# Side-chain swaps in a minibinder against a bacterial nuclear transport factor 2 family protein

The binder covers a surface of this bacterial nuclear transport factor 2 family protein where a helix lies beside short stretches of strand and loop. The sequence shown for the target may be one domain of a larger protein.

Target: MTTKEIVDKYFECVNKGDWDGWLELFDDKVVMDEQMLGHIEGRKDLAKGIEGLRSNKDFHNYPQEIVIEGERAVVICHLTTPFHNNKIDIRVANFYKIKNGKIVYFANFHDTAPFKG

Starting binder, 87 residues in three helices: GEEDYEEAIEKAEEEAQEAIDDLKEEMEDADEDDDAYDEFKEMLDEAEELLEELRDDGDEDDADDILFEAFFQLFRAYILFKRRKRR

Computed backbone of the complex, before any changes:
Amino acid sequence: MTTKEIVDKYFECVNKGDWDGWLELFDDKVVMDEQMLGHIEGRKDLAKGIEGLRSNKDFHNYPQEIVIEGERAVVICHLTTPFHNNKIDIRVANFYKIKNGKIVYFANFHDTAPFKG
Amino acid sequence: GEEDYEEAIEKAEEEAQEAIDDLKEEMEDADEDDDAYDEFKEMLDEAEELLEELRDDGDEDDADDILFEAFFQLFRAYILFKRRKRR
């Protein structure tokens, strides 16, 4: 899969709630710096980190602008989700590094204040 | 279907409670003077309160929101605890 195809599939899986398909996009030894969850190493721990999302049918993240250079991508996206007493409605920047058709590094950047209540 | 959804919610609640119980046992062995101890306890207490809220009135309209936040806090606690064990 090309970098563009992986990024497109990433958002397709998120918005369908296909978390098993989403996990398959990642390398076994992926590193993720998720702004709220912290530093995650390995697909096994990543799977634990998204367990709560399997019960959340209202978690959506829509790409708005995709910039690709080689095996790197930056996506500006629009994240909406209910979160304890609130509805999160924020813009997020996602950064991807791809290698051998898999995501080997991911980080996101966004305003954290809505998650703190 | 809706029956699959309700079963998934019930299973998720059971898994979250098991994770809470496991982390509470780990906390009993933790050094209370550790600078991360208070943060760890706060995350775990918050997750436990969310699960109790889920159970008290059978509020099915909020179940997915409560579970999402509970797993969010439990995973943060897990990552923090895992990093402390490496020291």
């Amino acid at each position: 899969m090309t970098t563009k195809e992986i990024v497109d599939k990433y958002f397709e899986c998120v918005n369908k709630g296909d978390w098993d398909g989403w996990l398959e996009l990642f390398d076994d030894k992926v590193v993720m710096d998720e702004q709220m969850l912290g530093h995650i190493e390995g697909r096994k721990d990543l799977a634990k980190g998204i367990e709560g999302l399997r019960s959340n049918k209202d978690f959506h993240n829509y790409p708005q602008e995709i910039v690709i250079e080689g095996e790197r991508a930056v996506v500006i996206c629009h994240l909406t989700t209910p979160f304890h007493n609130n509805k999160i409605d924020i813009r997020v920047a996602n950064f991807y590094k791809i290698k051998n058709g898999k995501i080997v590094y991911f980080a996101n950047f966004h305003d954290t204040a809505p998650f703190k209540g | 279907g809706e029956e699959d959804y309700e079963e998934a919610i019930e299973k998720a609640e059971e898994e979250a409670q098991e994770a809470i119980d496991d982390l509470k046992e780990e906390m009993e062995d933790a050094d209370e003077d550790d600078d991360a101890y208070d943060e760890f306890k706060e995350m775990l207490d918050e997750a436990e309160e969310l699960l109790e809220e889920l159970r008290d009135d059978g509020d099915e309209d909020d179940a997915d929101d409560i579970l999402f936040e509970a797993f969010f806090q439990l995973f943060r606690a897990y990552i923090l605890f895992k990093r402390r064990k490496r020291r």

The target's helix runs through D45, K48, G49, E51, G52, L53 and S55, followed by N56 in a loop. Alongside lie the stretches from M36 to E41 and from T81 to H84. Every structure, gain, loss and tie described here is an estimate from computation, not a measurement.

All swaps are in the binder. Each mutant is made from, and compared with, the best design so far, called the reference. The first reference is the starting binder, which has no reliably modelled position on the target.

## Helix 3 and the target's loops

The first mutant carries D64E, early in helix 3, where the aspartate has no dependable contacts. The predicted interaction is essentially unchanged. The placement remains uncertain with the longer acid, and the swap is dropped.

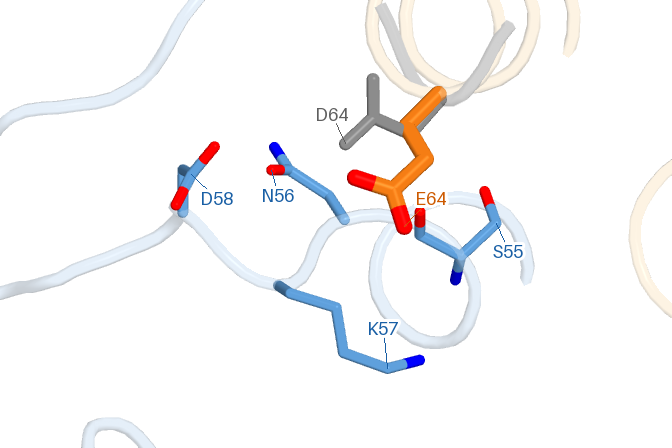
D64E with target S55, N56, K57 and D58; close-ups show old side chains in gray, new ones in orange and target residues in blue. The close-ups each come from a single predicted structure, whose polar contacts are dashed; the text follows the consensus of the predictions, so the two can differ.

D65L replaces the neighboring aspartate, which likewise has no assignable partner. The result is a predicted gain. The binder now adopts a defined pose, with L65 against target P82. A proline ring is largely nonpolar and probably suits leucine better than a charged group. This mutant becomes the reference.

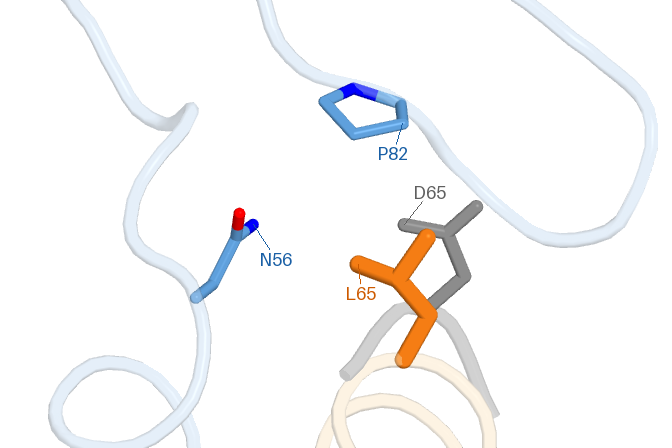
D65L with target N56 and P82.

One turn along, E69L replaces a glutamate that rests on target F83 and H84 and hydrogen-bonds to both the side chain and backbone of H84. The modelled interaction gets stronger. Leucine keeps both neighbors but gives up the hydrogen bonds, suggesting that nonpolar cover for these rings is worth more. L69 is retained.

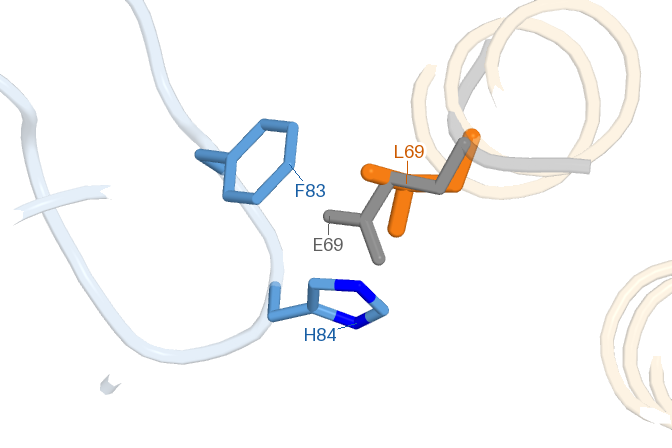
E69L with target F83 and H84.

## The target's helix and adjoining strand

A19E alters a helix 1 alanine with no persistent target contact. The swap is computed to be about neutral. E19 forms a salt bridge with target K48, while binder Y78 loses its hydrogen bond to that lysine, so one polar contact may simply replace another. The reference stands.

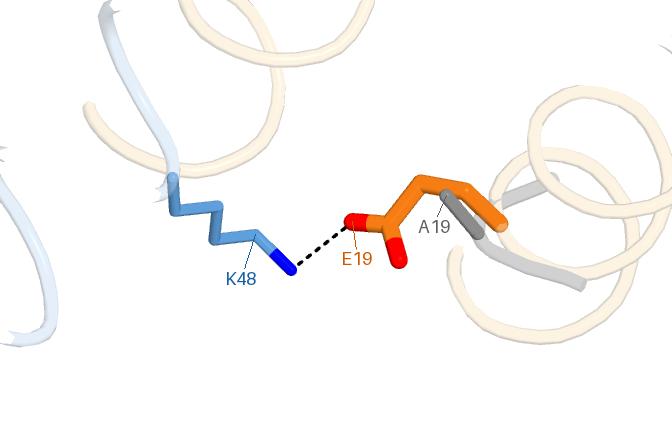
A19E with target K48.

The next mutant combines E15A, F71Y and R83F. In the reference, E15 sits near the like charge of target E51, F71 lies on target E51 and G52, and R83 grazes target H39. A large loss is predicted, and no reliable pose remains. A new hydroxyl at position 71 could be awkward against the target's helix, but the three swaps cannot be separated. All are discarded.

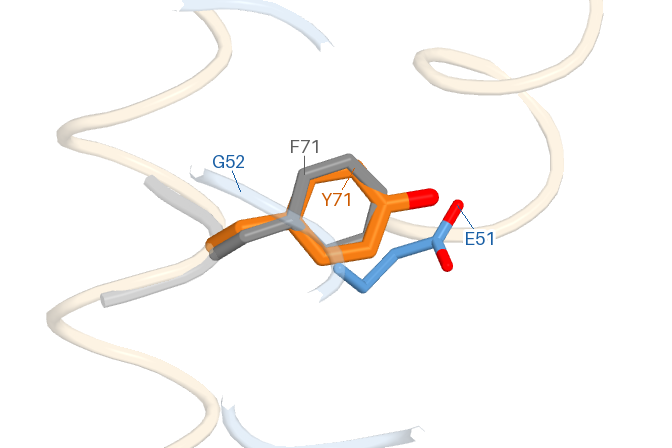
F71Y, overlaid on the earlier design's pose, with target E51 and G52.

E15K reverses the charge beside target E51, and the accompanying F72Y alters a ring that contacts target M36, L37 and F83. This mutant is expected to be a stronger binder. K15 packs against E51 and forms a salt bridge with it, while Y72 keeps its neighbors and adds a hydrogen bond to the M36 backbone. Binder R76 loses its contacts with M36 and L37, and binder F75 leaves target D45. Either relief of repulsion or the added hydrogen bond could account for the gain. Both swaps are carried forward.

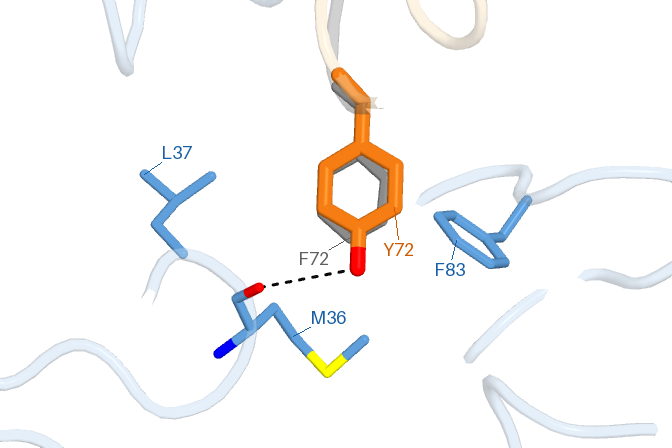
F72Y with target M36, L37 and F83.

## The start of helix 3 and its surroundings

M27K, D64E and L67I are tested together. M27, in helix 1, has no regular target partner. D64 now lies against target S55 and forms a salt bridge with target K57, and L67 only brushes S55. The combination is computed to be unfavorable. E64 touches K57 without the salt bridge, I67 rests on S55, and K27 finds no partner. The lost bridge may contribute, as may the lower helix propensity of isoleucine. The reference is unchanged.

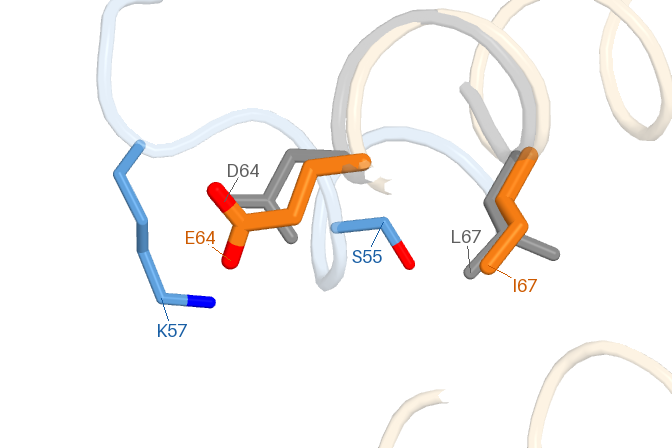
D64E and L67I with target S55 and K57.

E60L replaces a glutamate at the start of helix 3 that makes no lasting target contact. The modelled interaction gets much weaker, the pose becomes unreliable, and the swap is rejected. Interface contacts do not explain this. An acid often stabilizes the first turn of a helix, so the cost may lie within the binder.

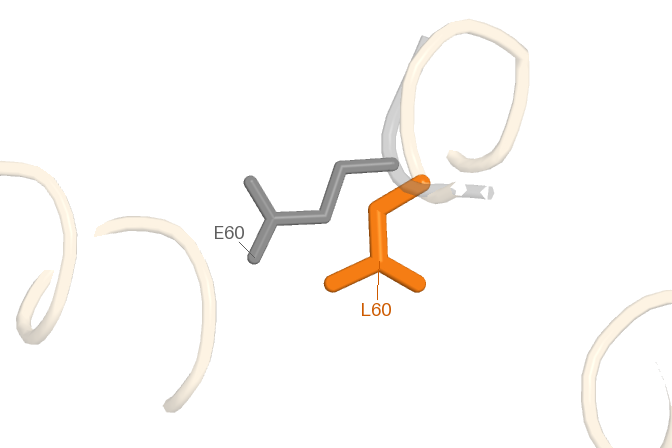
E60L, with no target residue near enough to draw.

Another mutant pairs D64E, at the aspartate touching target S55 and K57, with I79L, at a helix 3 isoleucine that skims target H39. The prediction hardly moves. E64 preserves the K57 salt bridge, L79 lightly touches target L37, H39 and I40, and binder F75 regains target D45. These modest adjustments apparently add little, and neither swap is kept.

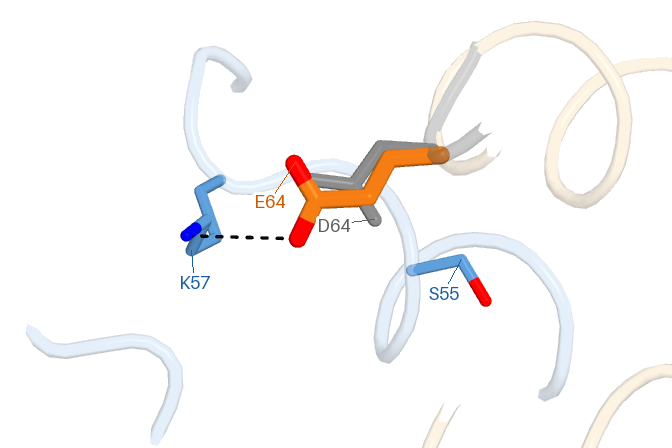
D64E with target S55 and K57.

D64E, again altering the contact with target S55 and K57, is next combined with L74Y, at a helix 3 leucine with no stable target contact. This pair gives a large predicted loss and no trustworthy pose. Because D64E is tolerated in two earlier mutants, suspicion falls on the bulkier tyrosine, which may disturb packing between the binder's helices. The pair is set aside.

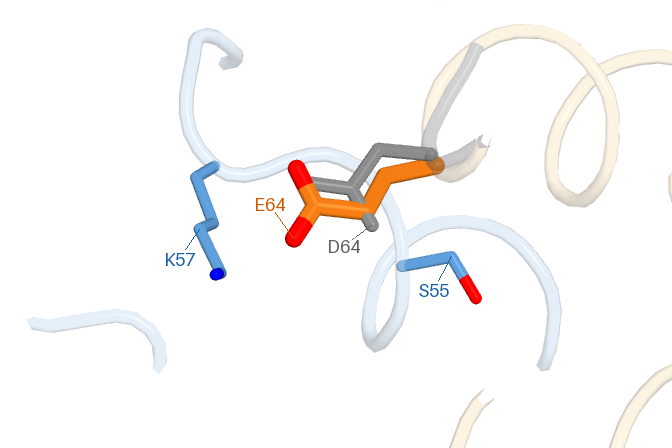
D64E, overlaid on the earlier design's pose, with target S55 and K57.

## The face opposite K48, E51 and G52

A19E returns with A63Q and F71L. Neither alanine holds a target contact, whereas F71 covers target E51 and G52. The trio is computed to be favorable. L71 covers the same residues, E19 forms a salt bridge with target K48, and Q63 has no partner. Binder L67 settles on target S55, F75 on D45, and R76 again hydrogen-bonds to the M36 backbone, although K15 loses E51. The smaller leucine may let helix 3 seat more closely, but its effect is not isolated. All three swaps enter the reference.

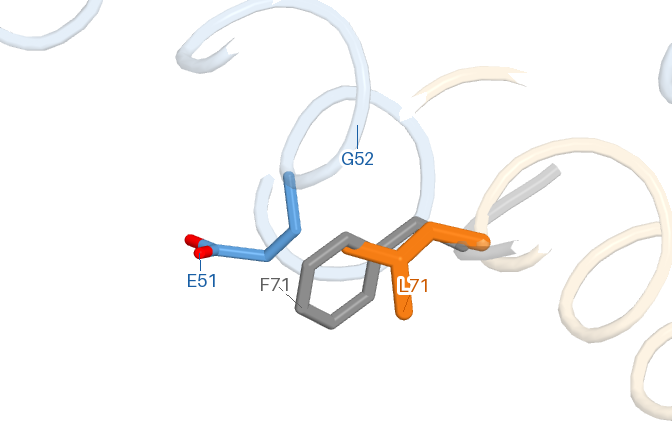
F71L with target E51 and G52.

## The supporting helices and the edges of the contact

D4A and E46L remove acids from helices 1 and 2, neither in sustained contact with the target. The mutant is expected to be a much weaker binder, and its placement is uncertain. The contacts offer no explanation, though losing two charges might affect the binder's fold. Both acids stay.

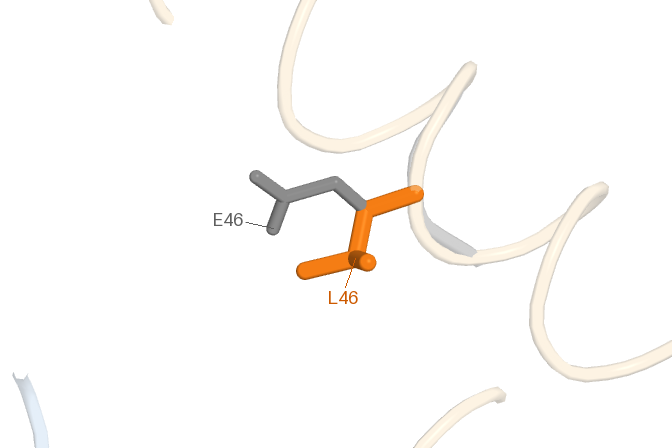
E46L, overlaid on the earlier design's pose, with no target residue near enough to draw.

The next mutant carries Y5R, D64E and I66G. Y5 in helix 1 and I66 in helix 3 have no consistent target partners, while D64 makes a backbone hydrogen bond with target S55. The predicted loss is large, with no dependable pose. Glycine favors helices poorly and could leave a cavity where isoleucine was, although Y5R may also be disruptive. None of the swaps is kept.

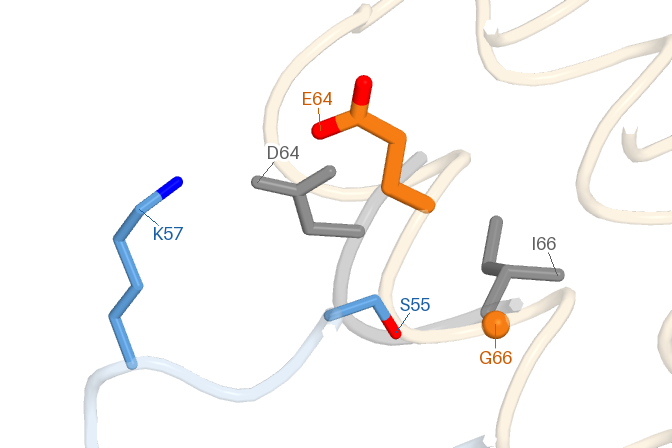
D64E and I66G, overlaid on the earlier design's pose, with target S55 and K57.

L65F enlarges the side chain resting on target P82. The swap is computed to be strongly unfavorable. F65 reaches target F83 and H84 as well as P82, and binder Y72 recovers a hydrogen bond to the M36 backbone that had lapsed, but binder F75 loses target D45. The ring may shift helix 3 out of its preferred fit despite touching more residues. Leucine remains.

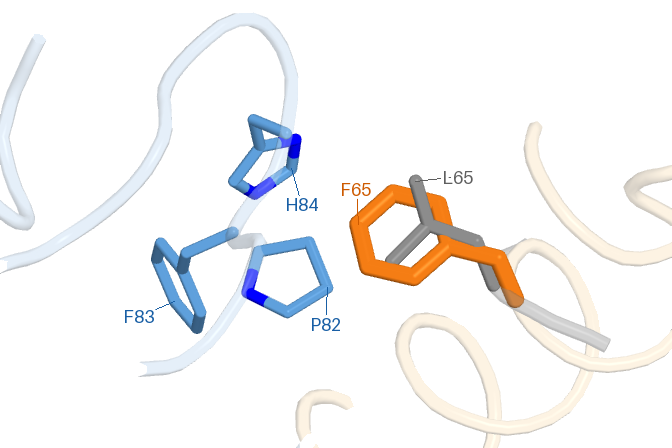
L65F with target P82, F83 and H84.

Y72W, R83S and R86M all alter helix 3. Y72 nestles among target M36, L37 and F83, R83 leans on target H39, and R86 forms a salt bridge with target E41. The modelled interaction weakens sharply and the pose is no longer reliable. Tryptophan may crowd its site, and neither serine nor methionine supplies arginine's positive charge. Their separate costs are unknown, and the reference holds.

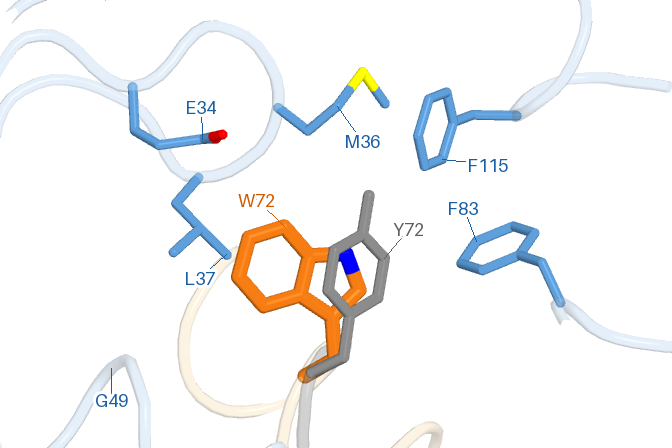
Y72W, overlaid on the earlier design's pose, with target E34, M36, L37, G49, F83 and F115.

D22E in helix 1, R55I in helix 2 and G58T in the following loop replace residues that do not steadily touch the target. Together they give a predicted gain. The new residues make no steady contacts either, so the interface does not explain it; a better-organized binder is one possibility. This mutant becomes the reference.

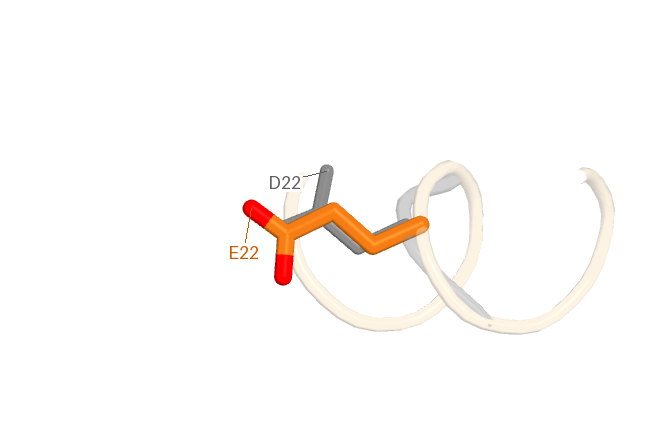
D22E, with no target residue near enough to draw.

## Contacts around S55

D29G, at a helix 1 position with no target partner, accompanies D64E, at the residue making a backbone hydrogen bond with target S55. The pair is computed to be highly unfavorable. E64 trades that bond for a salt bridge with target K57, and binder L67 also leaves S55, while K15 regains target E51. G29 touches nothing steadily. The loosened hold on S55 or a glycine-weakened helix could be responsible, and both swaps are dropped.

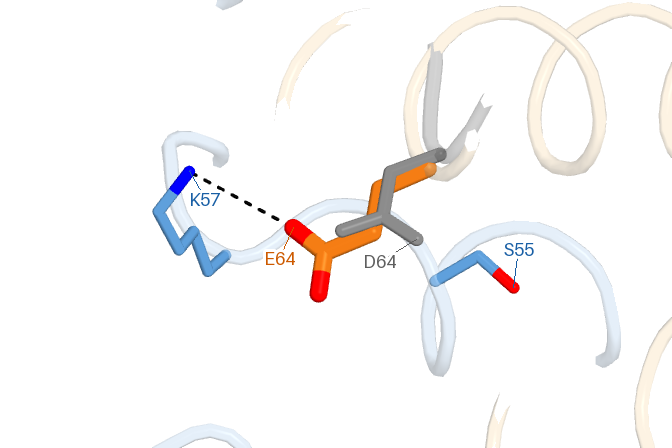
D64E with target S55 and K57.

D64E, at the same S55 contact, is then paired with Q73E, at a helix 3 glutamine lacking a target partner. The mutant is expected to bind more weakly. E64 keeps the hydrogen bond and adds a salt bridge with target K57, and E73 makes no lasting contact. These contacts do not account for the loss, though extra charge on an already acidic binder might. The reference is retained.

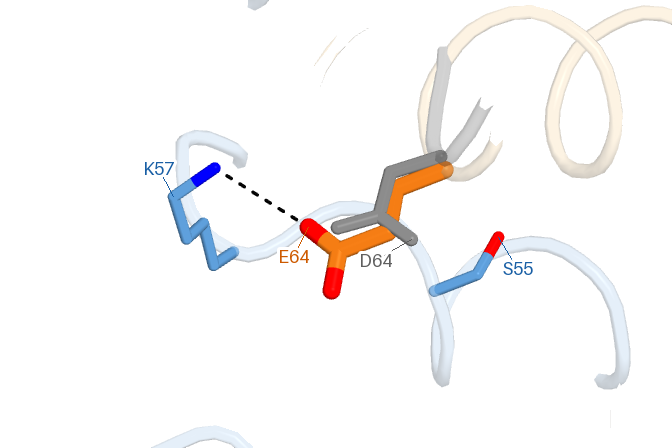
D64E with target S55 and K57.

D31N alters a loop residue with no target partner, and L67I alters the leucine lying on target S55. The modelled interaction gets weaker. N31 finds no partner and I67 still touches S55, but binder D64 and F68 lose their backbone hydrogen bonds with that serine. New salt bridges, from binder K15 to target E51 and binder E22 to target K48, apparently do not compensate. Both mutants containing L67I fare worse, although neither isolates it. The swaps are not adopted.

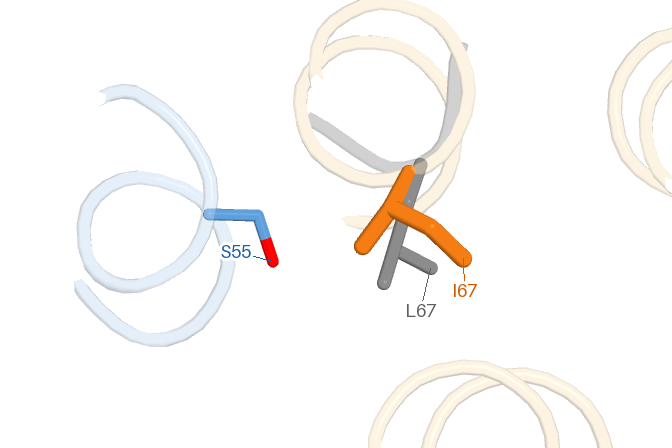
L67I with target S55.

## The resulting interface

The best design carries E15K, A19E, D22E, R55I, G58T, A63Q, D65L, E69L, F71L and F72Y. It has a confidently modelled interface and is expected to be a much stronger binder than the start.

Best design: GEEDYEEAIEKAEEKAQEEIDELKEEMEDADEDDDAYDEFKEMLDEAEELLEELIDDTDEDDQDLILFLALYQLFRAYILFKRRKRR

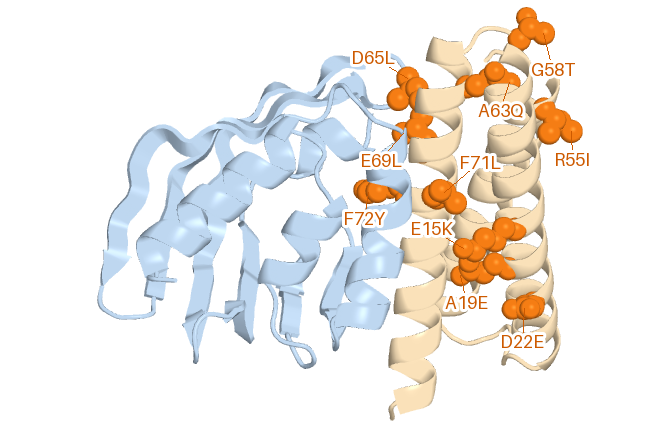
The whole final complex, with the target in pale blue, the binder in pale orange and side chains that differ from the start as orange spheres.

The predictions favor a nonpolar and aromatic face along binder helix 3. The clearest evidence is for leucine at positions 65 and 69, covering target P82, F83 and H84. Binder F68 lies on target G52, L53 and N56, L71 on E51 and G52, and Y72 on M36, L37 and F83. Binder F75 spans target L37, I40, D45, K48 and G49, and I79 covers G38. At target S55, binder L67 provides packing while D64 and F68 make backbone hydrogen bonds.

Around this face, the favored design has complementary polar groups. Binder E19 pairs with target K48, K82 with D45, and R86 with E41. Binder Y78 hydrogen-bonds to target D45, and R76 to the M36 backbone. Several of these positions are never varied, and extra salt bridges do not by themselves ensure a predicted gain.

The predictions argue against phenylalanine at position 65 and leucine at position 60, and show no benefit from lengthening D64. With less certainty, since the swaps come in groups, they also disfavor larger rings at positions 71 and 72, tyrosine at 74, isoleucine at 67, glycine within helices, and removal of the arginines near the binder's C-terminus or of acids on its supporting helices.